# Minibinder design against ribosomal protein bS16

Target, small ribosomal subunit protein bS16 from the PVC group: MALKIRLRQQGRRNHVVYRLVLADVESPRDGKYIELLGWYDPHSSINYQLKSERIFYWLERGAQLSSKAEALVKQGAPGVYSALLSKQEARKLVVRKKRRAYRQRRSTQREEAAKDATK

Starting minibinder, 91 residues: HFIEAAFEAMKAKLEGMDPDAQFENLFPFYRYMAQMLANAGDTAGLKMFQDLFNEAAEEYFKKWDEVKGPEAKDEGDMSLEEFEAMLASNQ

Predicted starting complex, target first:
Amino acid sequence: MALKIRLRQQGRRNHVVYRLVLADVESPRDGKYIELLGWYDPHSSINYQLKSERIFYWLERGAQLSSKAEALVKQGAPGVYSALLSKQEARKLVVRKKRRAYRQRRSTQREEAAKDATK
Amino acid sequence: HFIEAAFEAMKAKLEGMDPDAQFENLFPFYRYMAQMLANAGDTAGLKMFQDLFNEAAEEYFKKWDEVKGPEAKDEGDMSLEEFEAMLASNQ
Repeated sequence: MALKIRLRQQGRRNHVVYRLVLADVESPRDGKYIELLGWYDPHSSINYQLKSERIFYWLERGAQLSSKAEALVKQGAPGVYSALLSKQEARKLVVRKKRRAYRQRRSTQREEAAKDATK
Repeated sequence: HFIEAAFEAMKAKLEGMDPDAQFENLFPFYRYMAQMLANAGDTAGLKMFQDLFNEAAEEYFKKWDEVKGPEAKDEGDMSLEEFEAMLASNQ
């Protein structure tokens, strides 16, 4: 199942609310979503109501994030945005560990060869 | 707590209203209550109210989708740039 975090606009002129929802990419016409992840009310002074832990949970599981949903998450749930950046840093560290393990293996091979040469 | 009582009174008021009327009453209720609690510096009360409201809002959105279902559009007509400008202006 391909999952996407996206917005759904509700209401009319002067009374718009945006829902942040987790939905199946392939079923938009039914209007169904799997989970409500929050909502945004541009008419309120306290206008973000986002379930940060649920958003991060689904992003870790590979859910897609639409451009508008990303903009909302960046502004309204900056902790989730910071966690995404930290995940990117962790991926870079995995690459560094792979290269370091290669160097260490080569160092071990040289050390073993040196021992064989003295014996 | 008065937050719970006020919330239950709002829910009772919404009974019998169609989904459009409920929208026009429920979200202004959020705006007024959230602003009042924030102005009072009642951080705990604001959190409690937000949690209660989000539960009711989720129930309301499900009801709306049952009535309006296949007619729903994805992200509306606003461009990404217009949406980002709206977000920035509301900070």

The site spanned the target's strands around L7, Q10, R19 and W39, nearby loops, and the helix bearing K68. All structures and outcomes here were computed, and no affinity was measured.

Each candidate was built on the best design so far, called the reference. Swapped residues are the binder's, and their contact partners are the target's.

## 1. E58M and M78F

Binder E58 packed on L36 and formed a salt bridge with K51, while M78's backbone hydrogen-bonded to K68. Neither candidate nor reference was predicted to bind better, so the reference stayed. M58 lost the bridge, while F78 added packing on R13 and V16, possibly offsetting it.

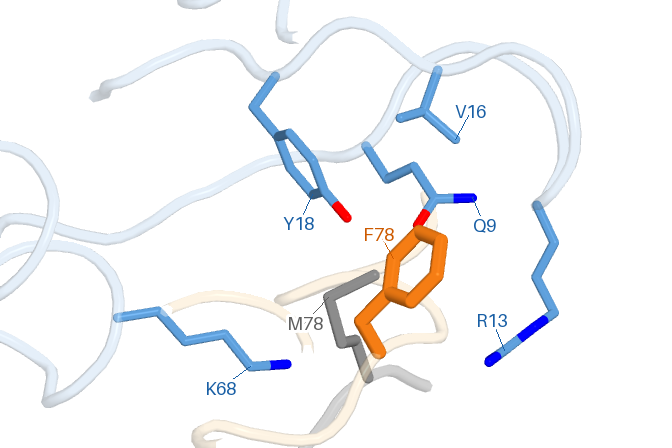
M78F near target R13, V16 and K68, with the old side chain gray, the new one orange and target residues blue. Throughout, dashed lines are the polar contacts of just the one model drawn; the description keeps to bonds found in a majority of the models.

## 2. F23Y, A34P and F61M

Binder F23 lay against Q10, G11, H15 and V17, A34 against I46, and F61 against Q10, R19, L36 and W39. Versus the reference, this candidate was predicted to bind more weakly and was dropped. Y23 and M61 both left Q10, and Y23 also left V17. Lost packing or a proline straining its helix could have been responsible.

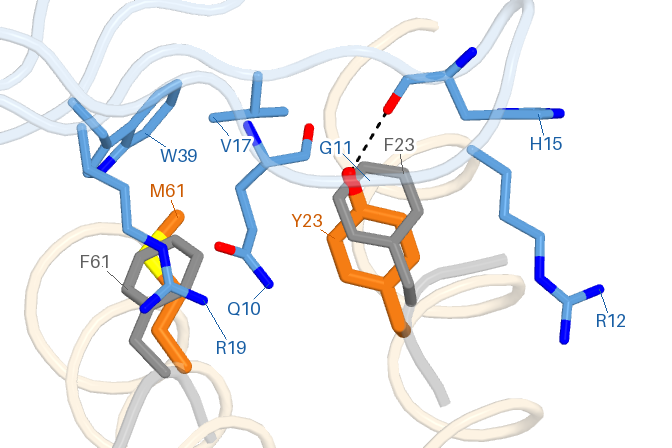
F23Y and F61M near target Q10, H15, V17, R19 and W39.

## 3. P70D

Binder P70 only grazed D30. Following P70D, the modelled complex was more stable, and this became the reference. D70 was just as marginal a contact, and binder D77 gained a backbone hydrogen bond to Q9. The local contacts did not explain the gain, particularly with an acid placed near another acid.

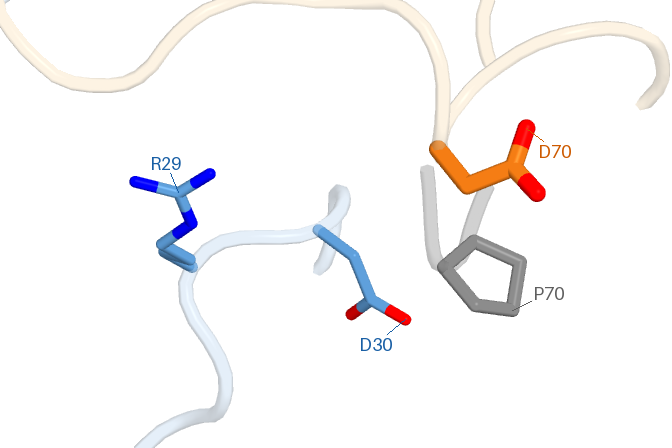
P70D near target R29 and D30.

## 4. D65N, E75A and F83Y

Binder D65 paired with R19 and hydrogen-bonded to Y33. E75 hydrogen-bonded to L7, S66 and K68, and F83 packed on L7, Y18 and K68. All told, the candidate was predicted to bind far more weakly and was discarded. N65 lost the salt bridge, A75 kept only packing on L7, and Y83 traded Y18 for A71. Stripping so many polar contacts probably hurt, though no swap was isolated.

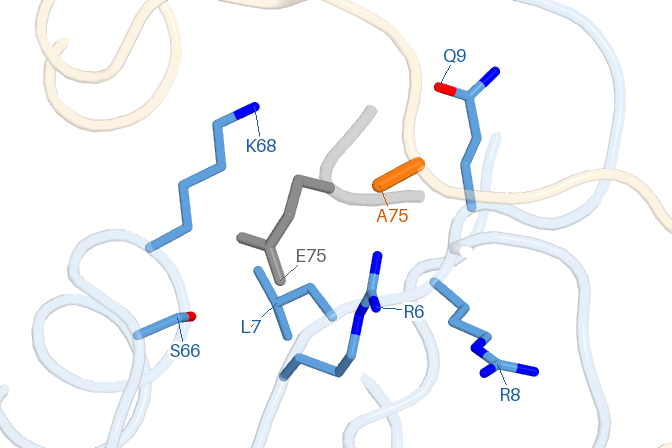
E75A near target L7, S66 and K68.

## 5. D65H and K73E

Binder D65 engaged R19 and Y33, while K73 packed on Q9 and bonded to it backbone to backbone. The candidate's predicted hold on the target was weaker, so the reference stood. E73 kept the backbone bond but not the packing, and H65 lost both partners. As with D65N, removing the acid opposite R19 was a plausible cost.

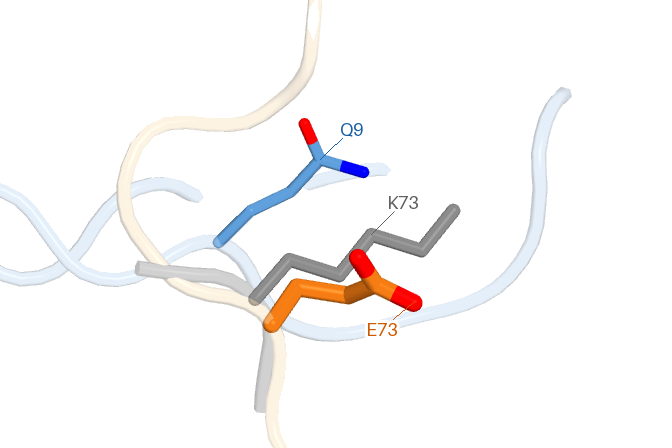
K73E beside target Q9.

## 6. E24D

Binder E24 had no consistent partner in the reference. The candidate brought no predicted gain or loss and was not retained. D24 formed a salt bridge with R12 and a hydrogen bond to H15, perhaps too exposed to water to add much.

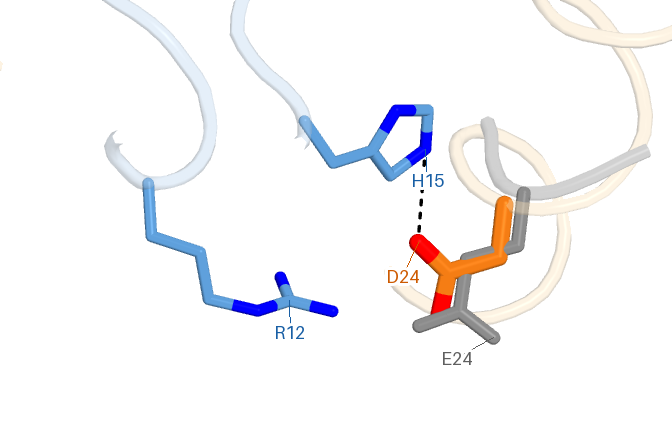
E24D near target R12 and H15.

## 7. N54S and D70K

Binder N54 hydrogen-bonded to W39 and Q49, and D70 skirted D30. Of candidate and reference, neither was the better predicted binder, and the reference remained. S54 only brushed W39, and K70 had no lasting contact. Unless the effects cancelled, neither N54's bonds nor a negative charge at 70 was essential.

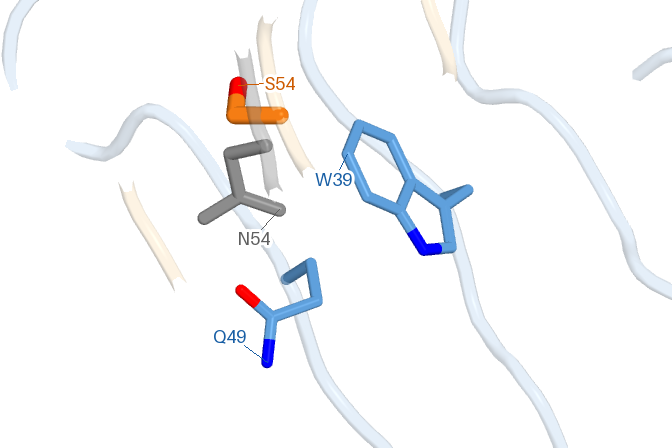
N54S near target W39 and Q49.

## 8. L87T

Binder L87 nestled among Y40, Y48, A71, L72 and Q75. Versus the reference, L87T was predicted to bind equally well and was set aside. T87 kept Y40 and made a backbone hydrogen bond to Y48. Binder F83 picked up A71 and L72, possibly covering for the smaller side chain.

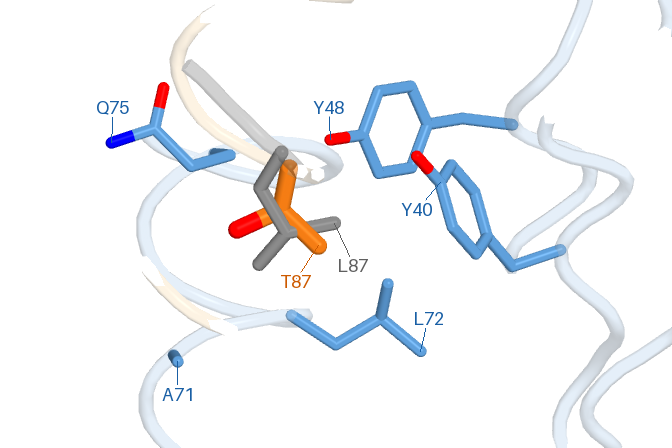
L87T among target Y40, Y48, A71, L72 and Q75.

## 9. E58D and Y60F

Binder E58 met L36 and K51, and Y60 hydrogen-bonded to Q10. Following these swaps, the modelled complex was less stable, and both were dropped. D58 preserved both contacts, whereas F60 hardly reached Q10, making the missing hydroxyl the likelier cause.

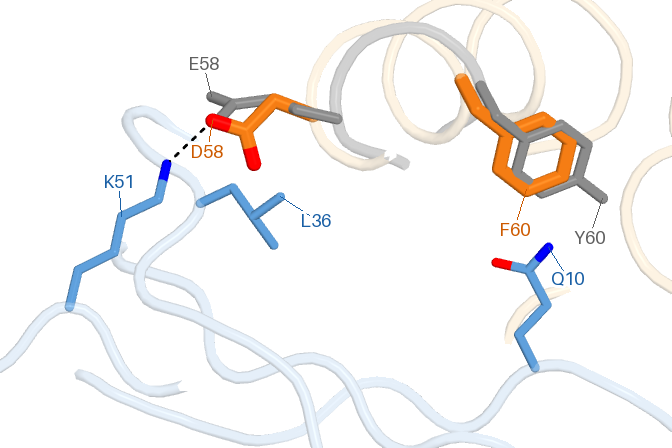
E58D and Y60F near target Q10, L36 and K51.

## 10. T43E

Binder T43 made no regular contact with the target. Overall, the candidate was predicted to bind no differently, and the reference stayed. E43 found no partner either, so its charge probably lay too far away to matter.

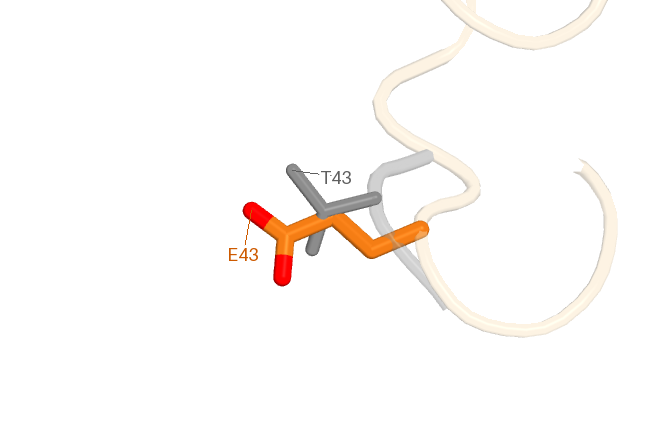
T43E, with no target residue close enough to draw.

## 11. Y60I and D77L

Binder Y60 hydrogen-bonded to Q10, and D77's backbone to Q9. The candidate's computed grip was weaker, so it was discarded. L77 retained the backbone bond, but I60 lost contact with the target. This echoed Y60F, although the leucine may have contributed.

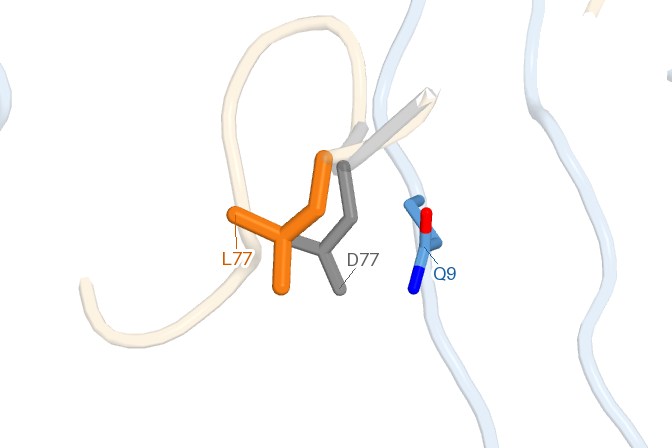
D77L beside target Q9.

## 12. D77H and F83L

Binder D77 bonded to Q9 through its backbone, and F83 covered L7, Y18 and K68. The candidate was predicted to bind worse and was dropped. H77 kept its bond, while L83 reached only K68, suggesting that leucine was too small to replace the ring.

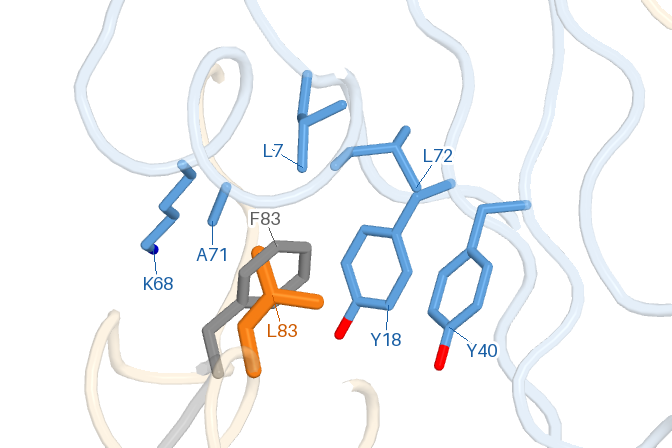
F83L near target L7, Y18 and K68.

## 13. Y30R and F83L

Binder Y30 packed on W39 and S44 and hydrogen-bonded to Q49 and the I46 backbone, while F83 lay on L7, Y18 and K68. Of the two designs, the reference was the better predicted binder and remained in place. R30 gained a salt bridge with D41 but left W39, and L83 again touched only K68. The new bridge apparently could not make up for losing two aromatic rings.

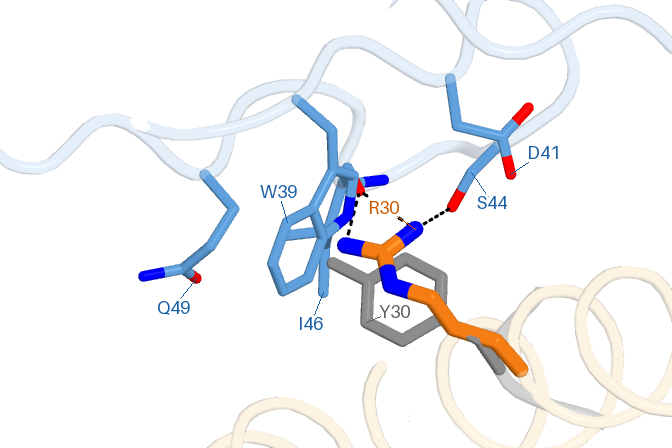
Y30R near target W39, D41, S44, I46 and Q49.

## 14. F23T, N54A and M86Q

Binder F23 contacted Q10, G11, H15 and V17, N54 bonded to W39 and Q49, and M86 rested on Y40 and P42. Versus the reference, this candidate was predicted to bind more strongly, and all three swaps were carried forward. T23 and A54 made only glancing contacts, while Q86 hydrogen-bonded to the P42 backbone. Elsewhere, binder D20, R31 and Q50 gained contacts with target R12, S45 and Q49 respectively, as binder Y30 lost its hydrogen bonds. Smaller side chains may have let the helices resettle, but no single swap could be credited.

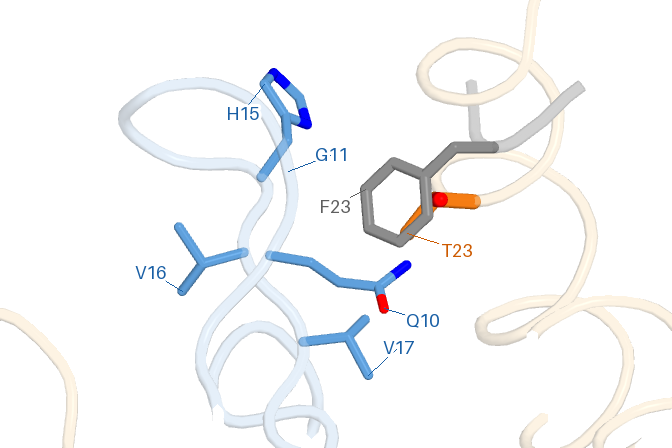
F23T near target Q10, G11, H15 and V17.

## 15. A57M

Binder A57 had no stable contact. Following A57M, the modelled complex was equally stable, and the swap was not kept. M57 only skimmed W39, probably burying too little surface to help.

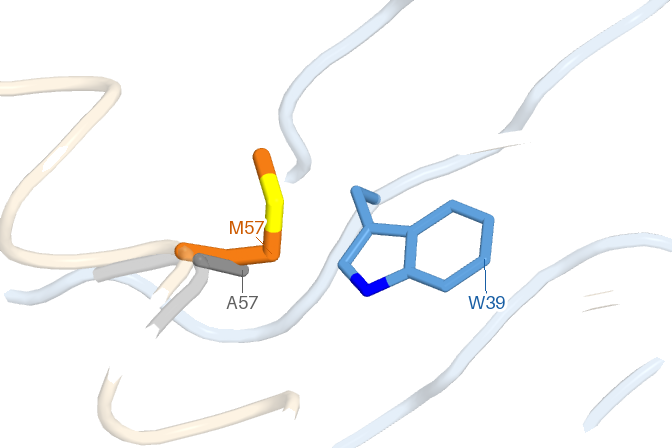
A57M beside target W39.

## 16. F61W, L87Y and A88L

Binder F61 packed on Q10, V17, R19, L36 and W39, and L87 on Y40, A71, L72 and Q75. A88 just reached Q75. All told, predicted binding was far weaker, and the reference stood. W61 hydrogen-bonded to Q10 but left V17. Y87 shifted to Y18, Y40 and P42, while L88 took over A71 and L72. Three larger side chains may have crowded already fitted surfaces.

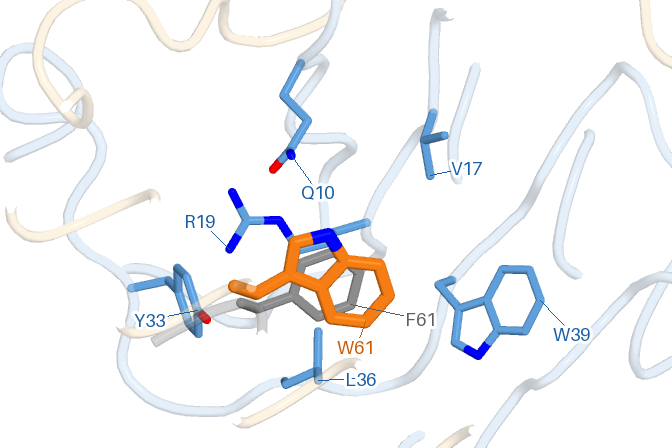
F61W among target Q10, V17, R19, L36 and W39.

## 17. D77P and Q86R

Binder D77 hydrogen-bonded to Q9, and Q86 to the P42 backbone. The candidate's predicted hold was stronger, and it became the reference. Both residues' hydrogen bonds disappeared, though R86 still packed on P42. Binder F61, G76 and Q91 gained hydrogen bonds to target R19, K68 and Q75 respectively. Proline may have stiffened the loop in a useful shape, but its effect was not separated from the arginine's.

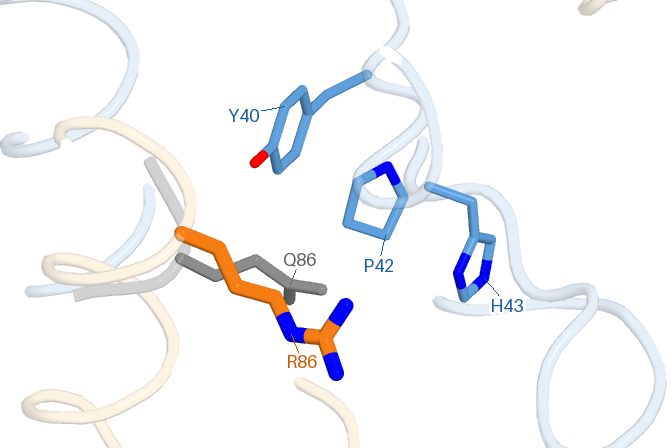
Q86R near target Y40, P42 and H43.

## Final design

Candidate 17 was the overall best, with far better predicted binding than the start and a confidently modelled interface. Its net changes were F23T, N54A, P70D, D77P and M86R.

Final sequence: HFIEAAFEAMKAKLEGMDPDAQTENLFPFYRYMAQMLANAGDTAGLKMFQDLFAEAAEEYFKKWDEVKGDEAKDEGPMSLEEFEARLASNQ

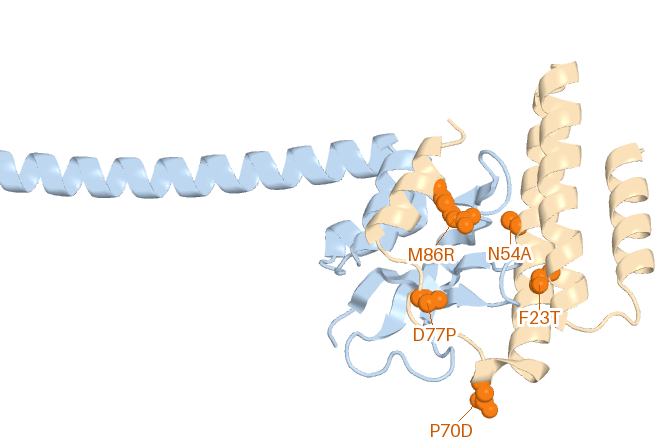
The final complex, with the target pale blue, the binder pale orange and side chains changed from the start as orange spheres.

## What the target wants

The predictions favored aromatic packing on two patches: binder F27, Y30, F53 and F61 around target W39, and binder F83 against target L7, Y18 and K68. Beside F83, either leucine or threonine served at binder position 87.

Among polar contacts, they favored an acid at binder 65 facing target R19, Y60 with its hydroxyl, and binder E75 bonded to target L7, S66 and K68. Small residues at binder 23 and 54, and proline at 77 together with arginine at 86, also featured in improved designs.

The predictions argued against replacing binder Y60, F61, D65 or F83, or enlarging 61, 87 and 88 together. These lessons came from combined swaps, so individual contributions remained uncertain. An added salt bridge at the edge or a new charge away from the interface brought no predicted benefit.